The target is Cas2, a bacterial CRISPR-associated endoribonuclease. The site considered here combines a β-strand with the face of a neighbouring helix and nearby loops, offering a binder exposed backbone, hydrophobic patches and charged side chains.

The target sequence is: MGKENLHVVCYDVVDDRRRQRVADVLKDFGARVQKSVFECVLDATRRRRLENRLSRLIDKNTDSILIYALCAACVDRKSSLGLAQTGMPESVKIL

The binder is a 125-residue nanobody, which starts as: QVQLQESGGGTVQPGGSLKLSCSAAPEFDLGFYAMGWFRQAPGQEREFVAGISSIDDETYYADSVKGRFTISRDNAMNAVYLQMNSVKAEDTAVYYCAASPRLFFNDKLSSYAYWGQGTQVTVSS

Predicted starting complex, target first:
Amino acid sequence: MGKENLHVVCYDVVDDRRRQRVADVLKDFGARVQKSVFECVLDATRRRRLENRLSRLIDKNTDSILIYALCAACVDRKSSLGLAQTGMPESVKIL
Amino acid sequence: QVQLQESGGGTVQPGGSLKLSCSAAPEFDLGFYAMGWFRQAPGQEREFVAGISSIDDETYYADSVKGRFTISRDNAMNAVYLQMNSVKAEDTAVYYCAASPRLFFNDKLSSYAYWGQGTQVTVSS
Repeated sequence: MGKENLHVVCYDVVDDRRRQRVADVLKDFGARVQKSVFECVLDATRRRRLENRLSRLIDKNTDSILIYALCAACVDRKSSLGLAQTGMPESVKIL
Repeated sequence: QVQLQESGGGTVQPGGSLKLSCSAAPEFDLGFYAMGWFRQAPGQEREFVAGISSIDDETYYADSVKGRFTISRDNAMNAVYLQMNSVKAEDTAVYYCAASPRLFFNDKLSSYAYWGQGTQVTVSS
């Protein structure tokens, strides 16, 4: 098992069809935590695979994807406010 | 927060060469990010110099440095470099390394979330 990090993926995709495809790809890698935000636990290999799949889907002139890799200390500092979420983030791929 | 560390600044004669380095702690993998070099001369706004994408290492240059400067990445060393050749007086500035979480390259200051403290380059005439 390579070193895995929590990756926060945020997207702003203009076209409805492309936006659905982006979400579908992200479901293969992690969990939706907000309408356009996924949390994905990834090692370097799977991070590159995710990047390659997303880059083929979006229009770089109109769409935006942000990916933040969080170290363990940064994960410890995560906070949540409010009660309603679209999907529950969980670290499910341990071993 | 993440600290990017620039080094290699100094004084260089016009027409000379200088190589800047940008590194980070191992827990901040620069290979995950699009990287950029920016510069700021006294009394001027910070401007884009060169960039390198995270996905395919495609490189980008401001017109003023094209053909003279080369950006490169070494993921094994967790470092990004700016090779400055044929330097001119107008290249005198503080040079900043920056990292962007954007999937694709962008030359706008607002696209970069992480910044170094800067290294001074002085081209003496």

All structures and outcomes here are computed, so judgements of binding reflect the quality of a predicted interface and rest on no experiment. Numbering runs sequentially along each chain, without an antibody scheme.

In the starting model, the binder's CDR3 loop, from Pro101 to Phe104, lies along the target's strand and pairs with its backbone at Ile65 and Ile67. In CDR1, Phe32 sits among the target's His7, Ala44, Arg47 and Ala69, while Glu27 rests against the target's Cys71. Each mutant is made from, and compared with, the best design so far, called the template.

The S54V+F104H change sharply decreases the binder's predicted affinity. In the template, Ser54 in CDR2 only grazes the target's Arg48 and Glu51, while Phe104 lies against the target's Ser55, Ile58 and Lys60. The mutant cannot be placed reliably on Cas2, so there are no new contacts to show which substitution is responsible.

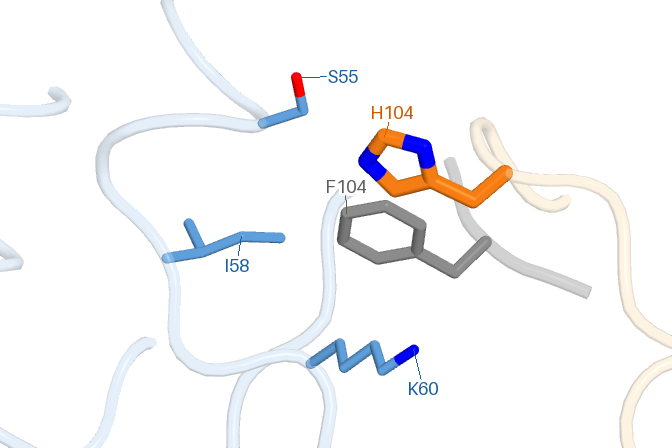
F104H is shown with the old side chain in gray, the new one in orange, and the target's Ser55, Ile58 and Lys60 in blue. Dashes in these pictures mark polar contacts in a single prediction; the discussion ignores those that don't recur across predictions.

The F32E+P101E+Y114I mutant's predicted binding falls far short of the template's, and no dependable pose emerges. Phe32 loses its ring, and Pro101, which sat against the target's Leu66 and Tyr68, also becomes charged; Tyr114 had only brushed Tyr68. Burying carboxylates on largely nonpolar surfaces is a plausible cost, though the effects cannot be separated.

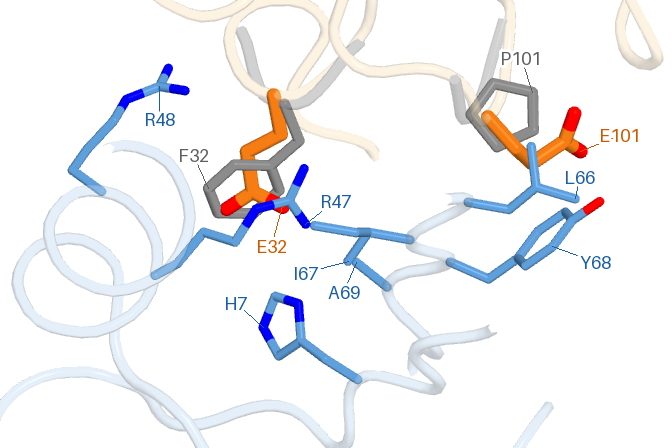
F32E and P101E are laid onto the template's pose, near the target's His7, Arg47, Leu66 and Tyr68.

Y33W+F104H+Y112F is predicted to leave the binder far better able to bind, and this mutant becomes the template. Tyr33 hydrogen-bonded to the backbone of the target's Ala69, whereas Trp33 lays its larger ring against the target's Tyr68. His104 keeps the neighbours that Phe104 had, and position 112 makes no lasting contact either way. The binder's Ser54 also gains a hydrogen bond to the target's Glu51. Histidine at 104 is evidently tolerated in this setting.

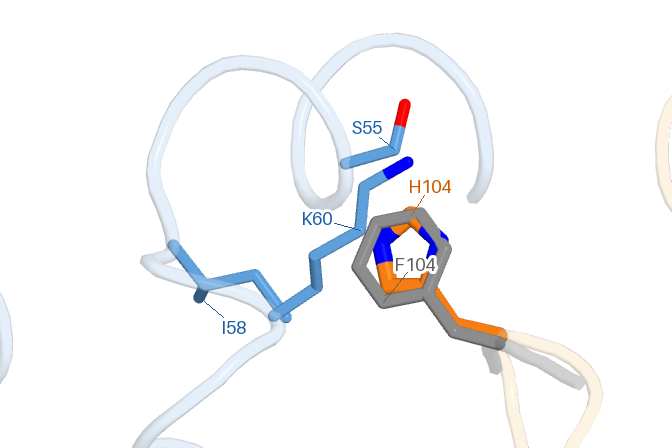
F104H is shown beside the target's Ser55, Ile58 and Lys60.

For W33I+D56Y+R102D, predicted affinity falls steeply, and the model finds no convincing placement. The substitutions remove the Trp33 ring, put a bulky side chain where Asp56 skimmed the target's Arg48, and reverse the charge of Arg102, which hydrogen-bonded to the target's Ser64 and leaned on its Leu66. Any of these could contribute.

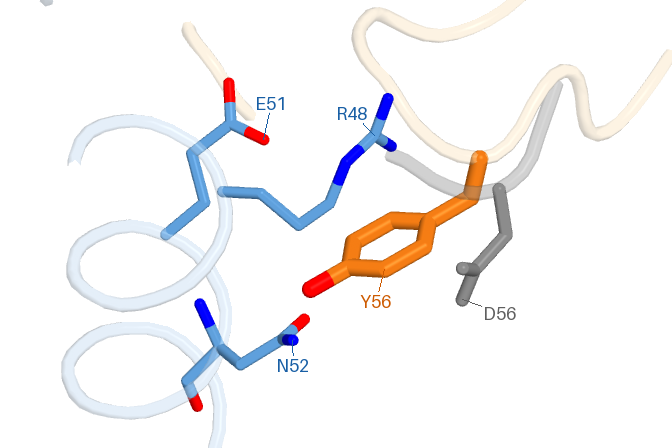
D56Y is overlaid on the template's pose, with the target's Arg48, Glu51 and Asn52.

W33Y is evaluated alone, and the predicted effect on binding is unfavorable. Tyr33 recovers its hydrogen bond to the backbone of the target's Ala69 but gives up the packing on Tyr68, and the bond from the binder's Ser54 to the target's Glu51 disappears. This reversal isolates a benefit of tryptophan, perhaps because broad aromatic contact is worth more here than the hydroxyl's bond.

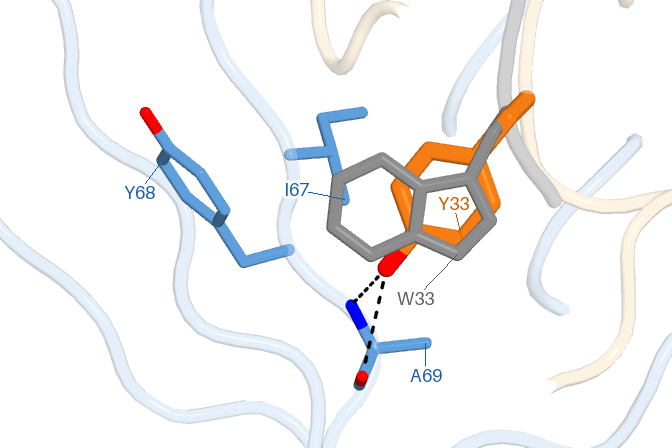
W33Y is shown next to the target's Ile67, Tyr68 and Ala69.

With W33Y+H104F+K108R, the modelled interaction suffers. Position 33 makes the same trade as before, Phe104 touches the same target residues as His104, and position 108 has no steady contact. The binder's Ser54 and Ile55 both lose their hold on the target's Glu51. Losing tryptophan may be enough to explain the result, which says little about the other substitutions.

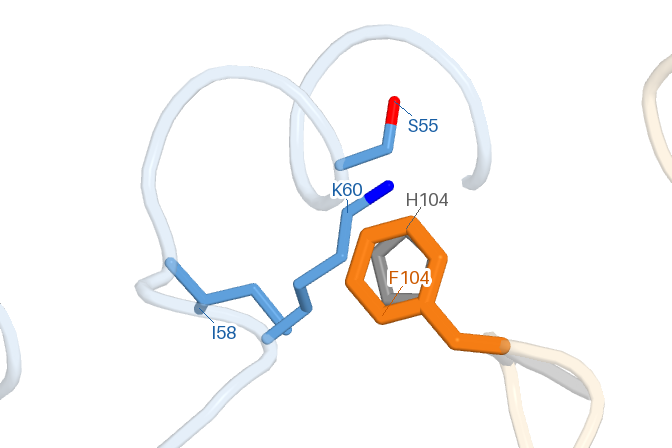
H104F appears with the target's Ser55, Ile58 and Lys60.

The I55T+P101V+L103H change greatly decreases predicted affinity, leaving no trustworthy pose. In the template, Ile55 rests on the target's Glu51, Pro101 pairs with the backbone of its Ile67, and Leu103 pairs with Ile65 while tucking against Glu51 and Leu54. A polar histidine may suit that recess poorly, and replacing proline may loosen the loop.

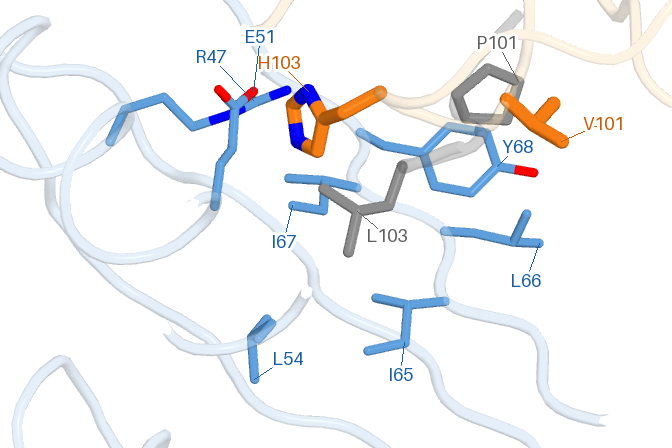
L103H and P101V are laid onto the template's pose, by the target's Glu51, Leu54 and Ile65 to Tyr68.

The S54V mutant outperforms the template in predicted binding and takes its place. Ser54 made a backbone hydrogen bond to the target's Arg48 and another bond to Glu51; Val54 instead packs against Glu51. Glutamate has a nonpolar stem, and covering it may be worth more than a polar bond that competes with water. The template now contains both S54V and F104H, which fared so poorly together in the starting design. Their effect seems to depend on the surrounding sequence, in a way the contacts do not explain.

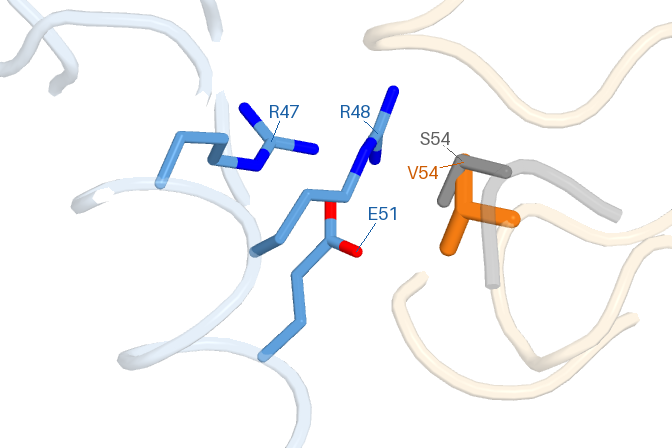
S54V is shown beside the target's Arg47, Arg48 and Glu51.

F32Y+I55L is expected to leave the binder better able to bind, and both substitutions are carried forward. Tyr32 keeps the contacts of Phe32 and adds a hydrogen bond to the backbone of the target's Ala44. Leu55 still touches the target's Glu51 and now reaches its Ser55 too. Each adds a contact while preserving the old ones, so either or both may account for the gain.

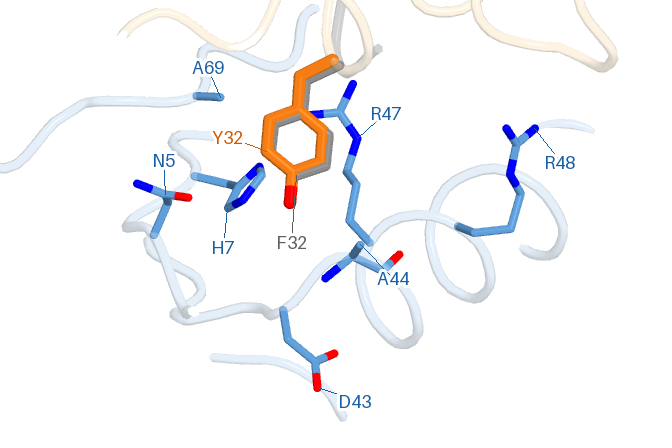
F32Y is shown among target residues including His7, Ala44, Arg47 and Ala69.

For V54K+L55H+P101L, computed affinity drops far below the template's, with no reliable pose. The binder's Val54 and Leu55 both supplied nonpolar contact with the target's Glu51. Lysine might seem a natural partner for that glutamate, but any attraction fails to rescue a mutant that also loses Leu55 and Pro101.

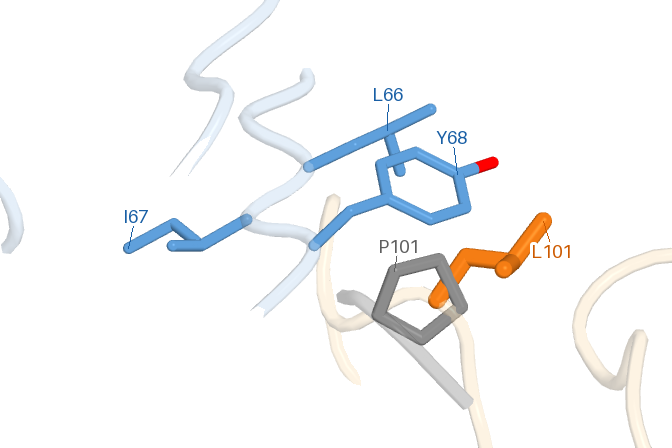
P101L is overlaid on the template's pose, beside the target's Leu66, Ile67 and Tyr68.

When L55W+P101L is evaluated, the binding prediction is strongly unfavorable. Again the binder finds no settled position. Tryptophan may be too bulky for the place Leu55 occupied on the target's helix, and leucine at 101 lacks the ring that probably shapes CDR3 for backbone pairing.

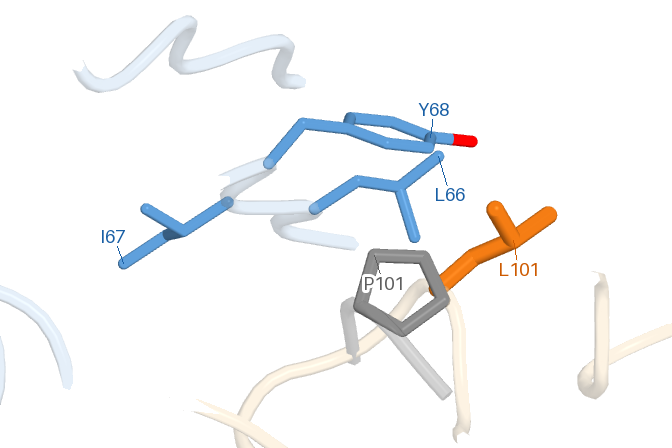
P101L from this mutant is placed on the template's pose, with the target's Leu66, Ile67 and Tyr68.

With V54S+L55Y, the predicted interaction suffers badly, although there is a pose to inspect. Ser54 hydrogen-bonds to the target's Glu51 but lacks both the packing of Val54 and the backbone bond to Arg48 that valine makes in the current template. Tyr55 touches the same target residues as Leu55. The result agrees with the earlier preference for valine, but the contacts do not clearly explain so large a loss.

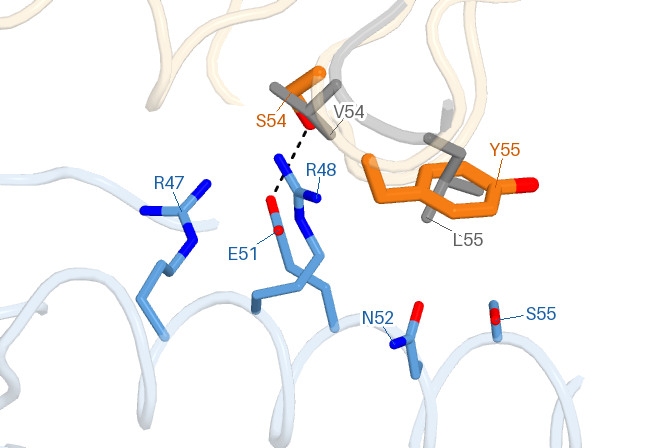
L55Y and V54S are shown against the target's Arg47, Arg48, Glu51, Asn52 and Ser55.

The Y32W+V54I+L55N change decreases modelled affinity by a wide margin. Trp32 stays against the target's His7, Arg47 and Ala69 but loses both packing and hydrogen bonding with Ala44. Ile54 and Asn55 make only glancing contact with the target's helix. The fit thus appears to loosen in CDR1 and CDR2 at once.

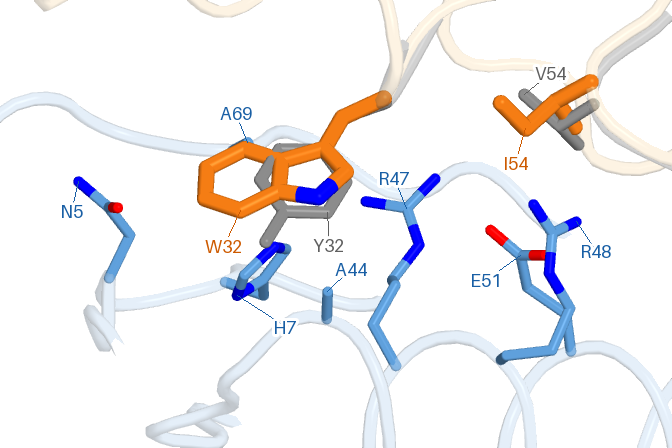
Y32W and V54I appear with target residues including His7, Ala44, Arg47, Arg48 and Glu51.

The L55F+P101I+L103I mutant greatly underperforms the template in predicted binding and cannot be positioned with confidence. Besides enlarging residue 55, it puts isoleucine at both binder positions that pair with the target's strand. Isoleucine branches closer to the backbone than leucine and lacks proline's ring, so hydrophobic character may not be enough without the matching shape.

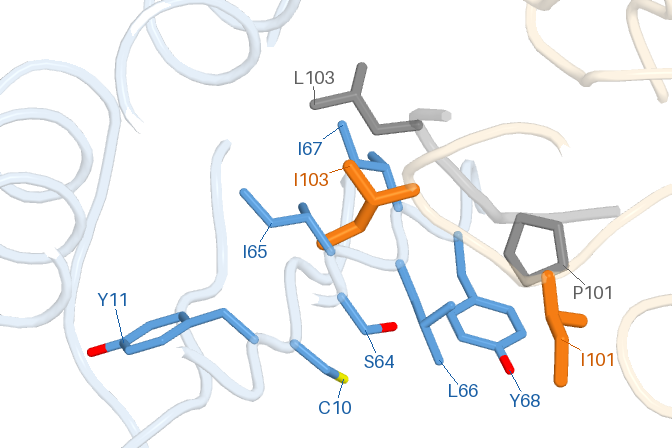
L103I and P101I are laid onto the template's pose, near the target's Cys10, Tyr11 and Ser64 to Tyr68.

L55M+P101K+L103I is predicted to leave the binder far less able to bind, again without a credible pose. Methionine is a fairly conservative replacement for Leu55, but Lys101 would bring a charge toward the target's Leu66 and Tyr68. The CDR3 substitutions are the likelier cause, though neither is isolated.

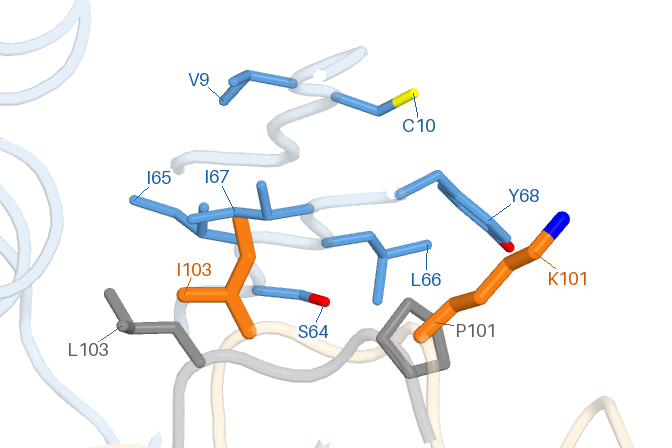
L103I and P101K are overlaid on the template's pose, near the target's Val9, Cys10 and Ser64 to Tyr68.

For L103F, predicted affinity falls sharply, and this substitution alone is enough to lose a reliable pose. Leu103 fitted between the target's helix, at Glu51, Leu54 and Ser55, and its strand, at Ile65. Phenylalanine is also hydrophobic, so the likely problem is shape: a wide, rigid ring may not enter that space without disturbing the backbone pairing.

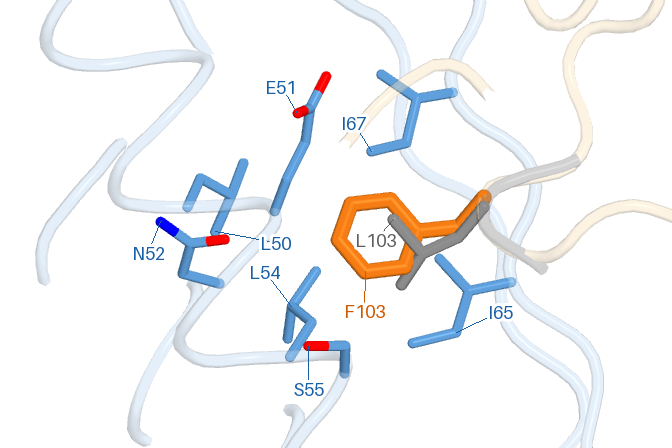
L103F is placed on the template's pose, among target residues including Glu51, Leu54, Ser55 and Ile65.

The best design overall is the template produced by F32Y+I55L. It carries F32Y+Y33W+S54V+I55L+F104H+Y112F relative to the starting nanobody, is predicted to bind far better, and has a confidently modelled interface.

Its sequence is: QVQLQESGGGTVQPGGSLKLSCSAAPEFDLGYWAMGWFRQAPGQEREFVAGISVLDDETYYADSVKGRFTISRDNAMNAVYLQMNSVKAEDTAVYYCAASPRLHFNDKLSSFAYWGQGTQVTVSS

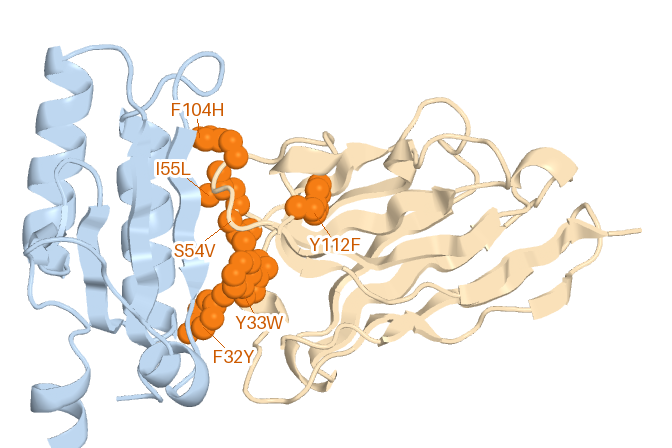
The whole final complex shows Cas2 in pale blue and the nanobody in pale orange, with side chains that differ from the start as orange spheres.

The predictions favor a binder whose CDR3 pairs with the backbone of the target's Ile65 and Ile67, using proline at 101 and leucine at 103. The evidence for Leu103 is direct; every mutant lacking Pro101 also loses its pose, but always alongside other substitutions. Nearby, the binder's Arg102 contacts the target's Ser64 and Leu66, and position 104 can make its contacts with either histidine or phenylalanine.

In CDR1, the favored residues are aromatic: tryptophan at 33 to cover the target's Tyr68 and Ala69 and, less certainly, tyrosine at 32 to reach the backbone of its Ala44. In CDR2, modest aliphatic side chains suit the target's helix around Glu51, with valine at 54 supported on its own and leucine at 55 only together with Tyr32. The predictions argue against phenylalanine at 103 and against returning to Tyr33 or Ser54. More tentatively, they discourage replacing Pro101, putting acidic residues at 32 or 102, and using aromatic or polar side chains at 55.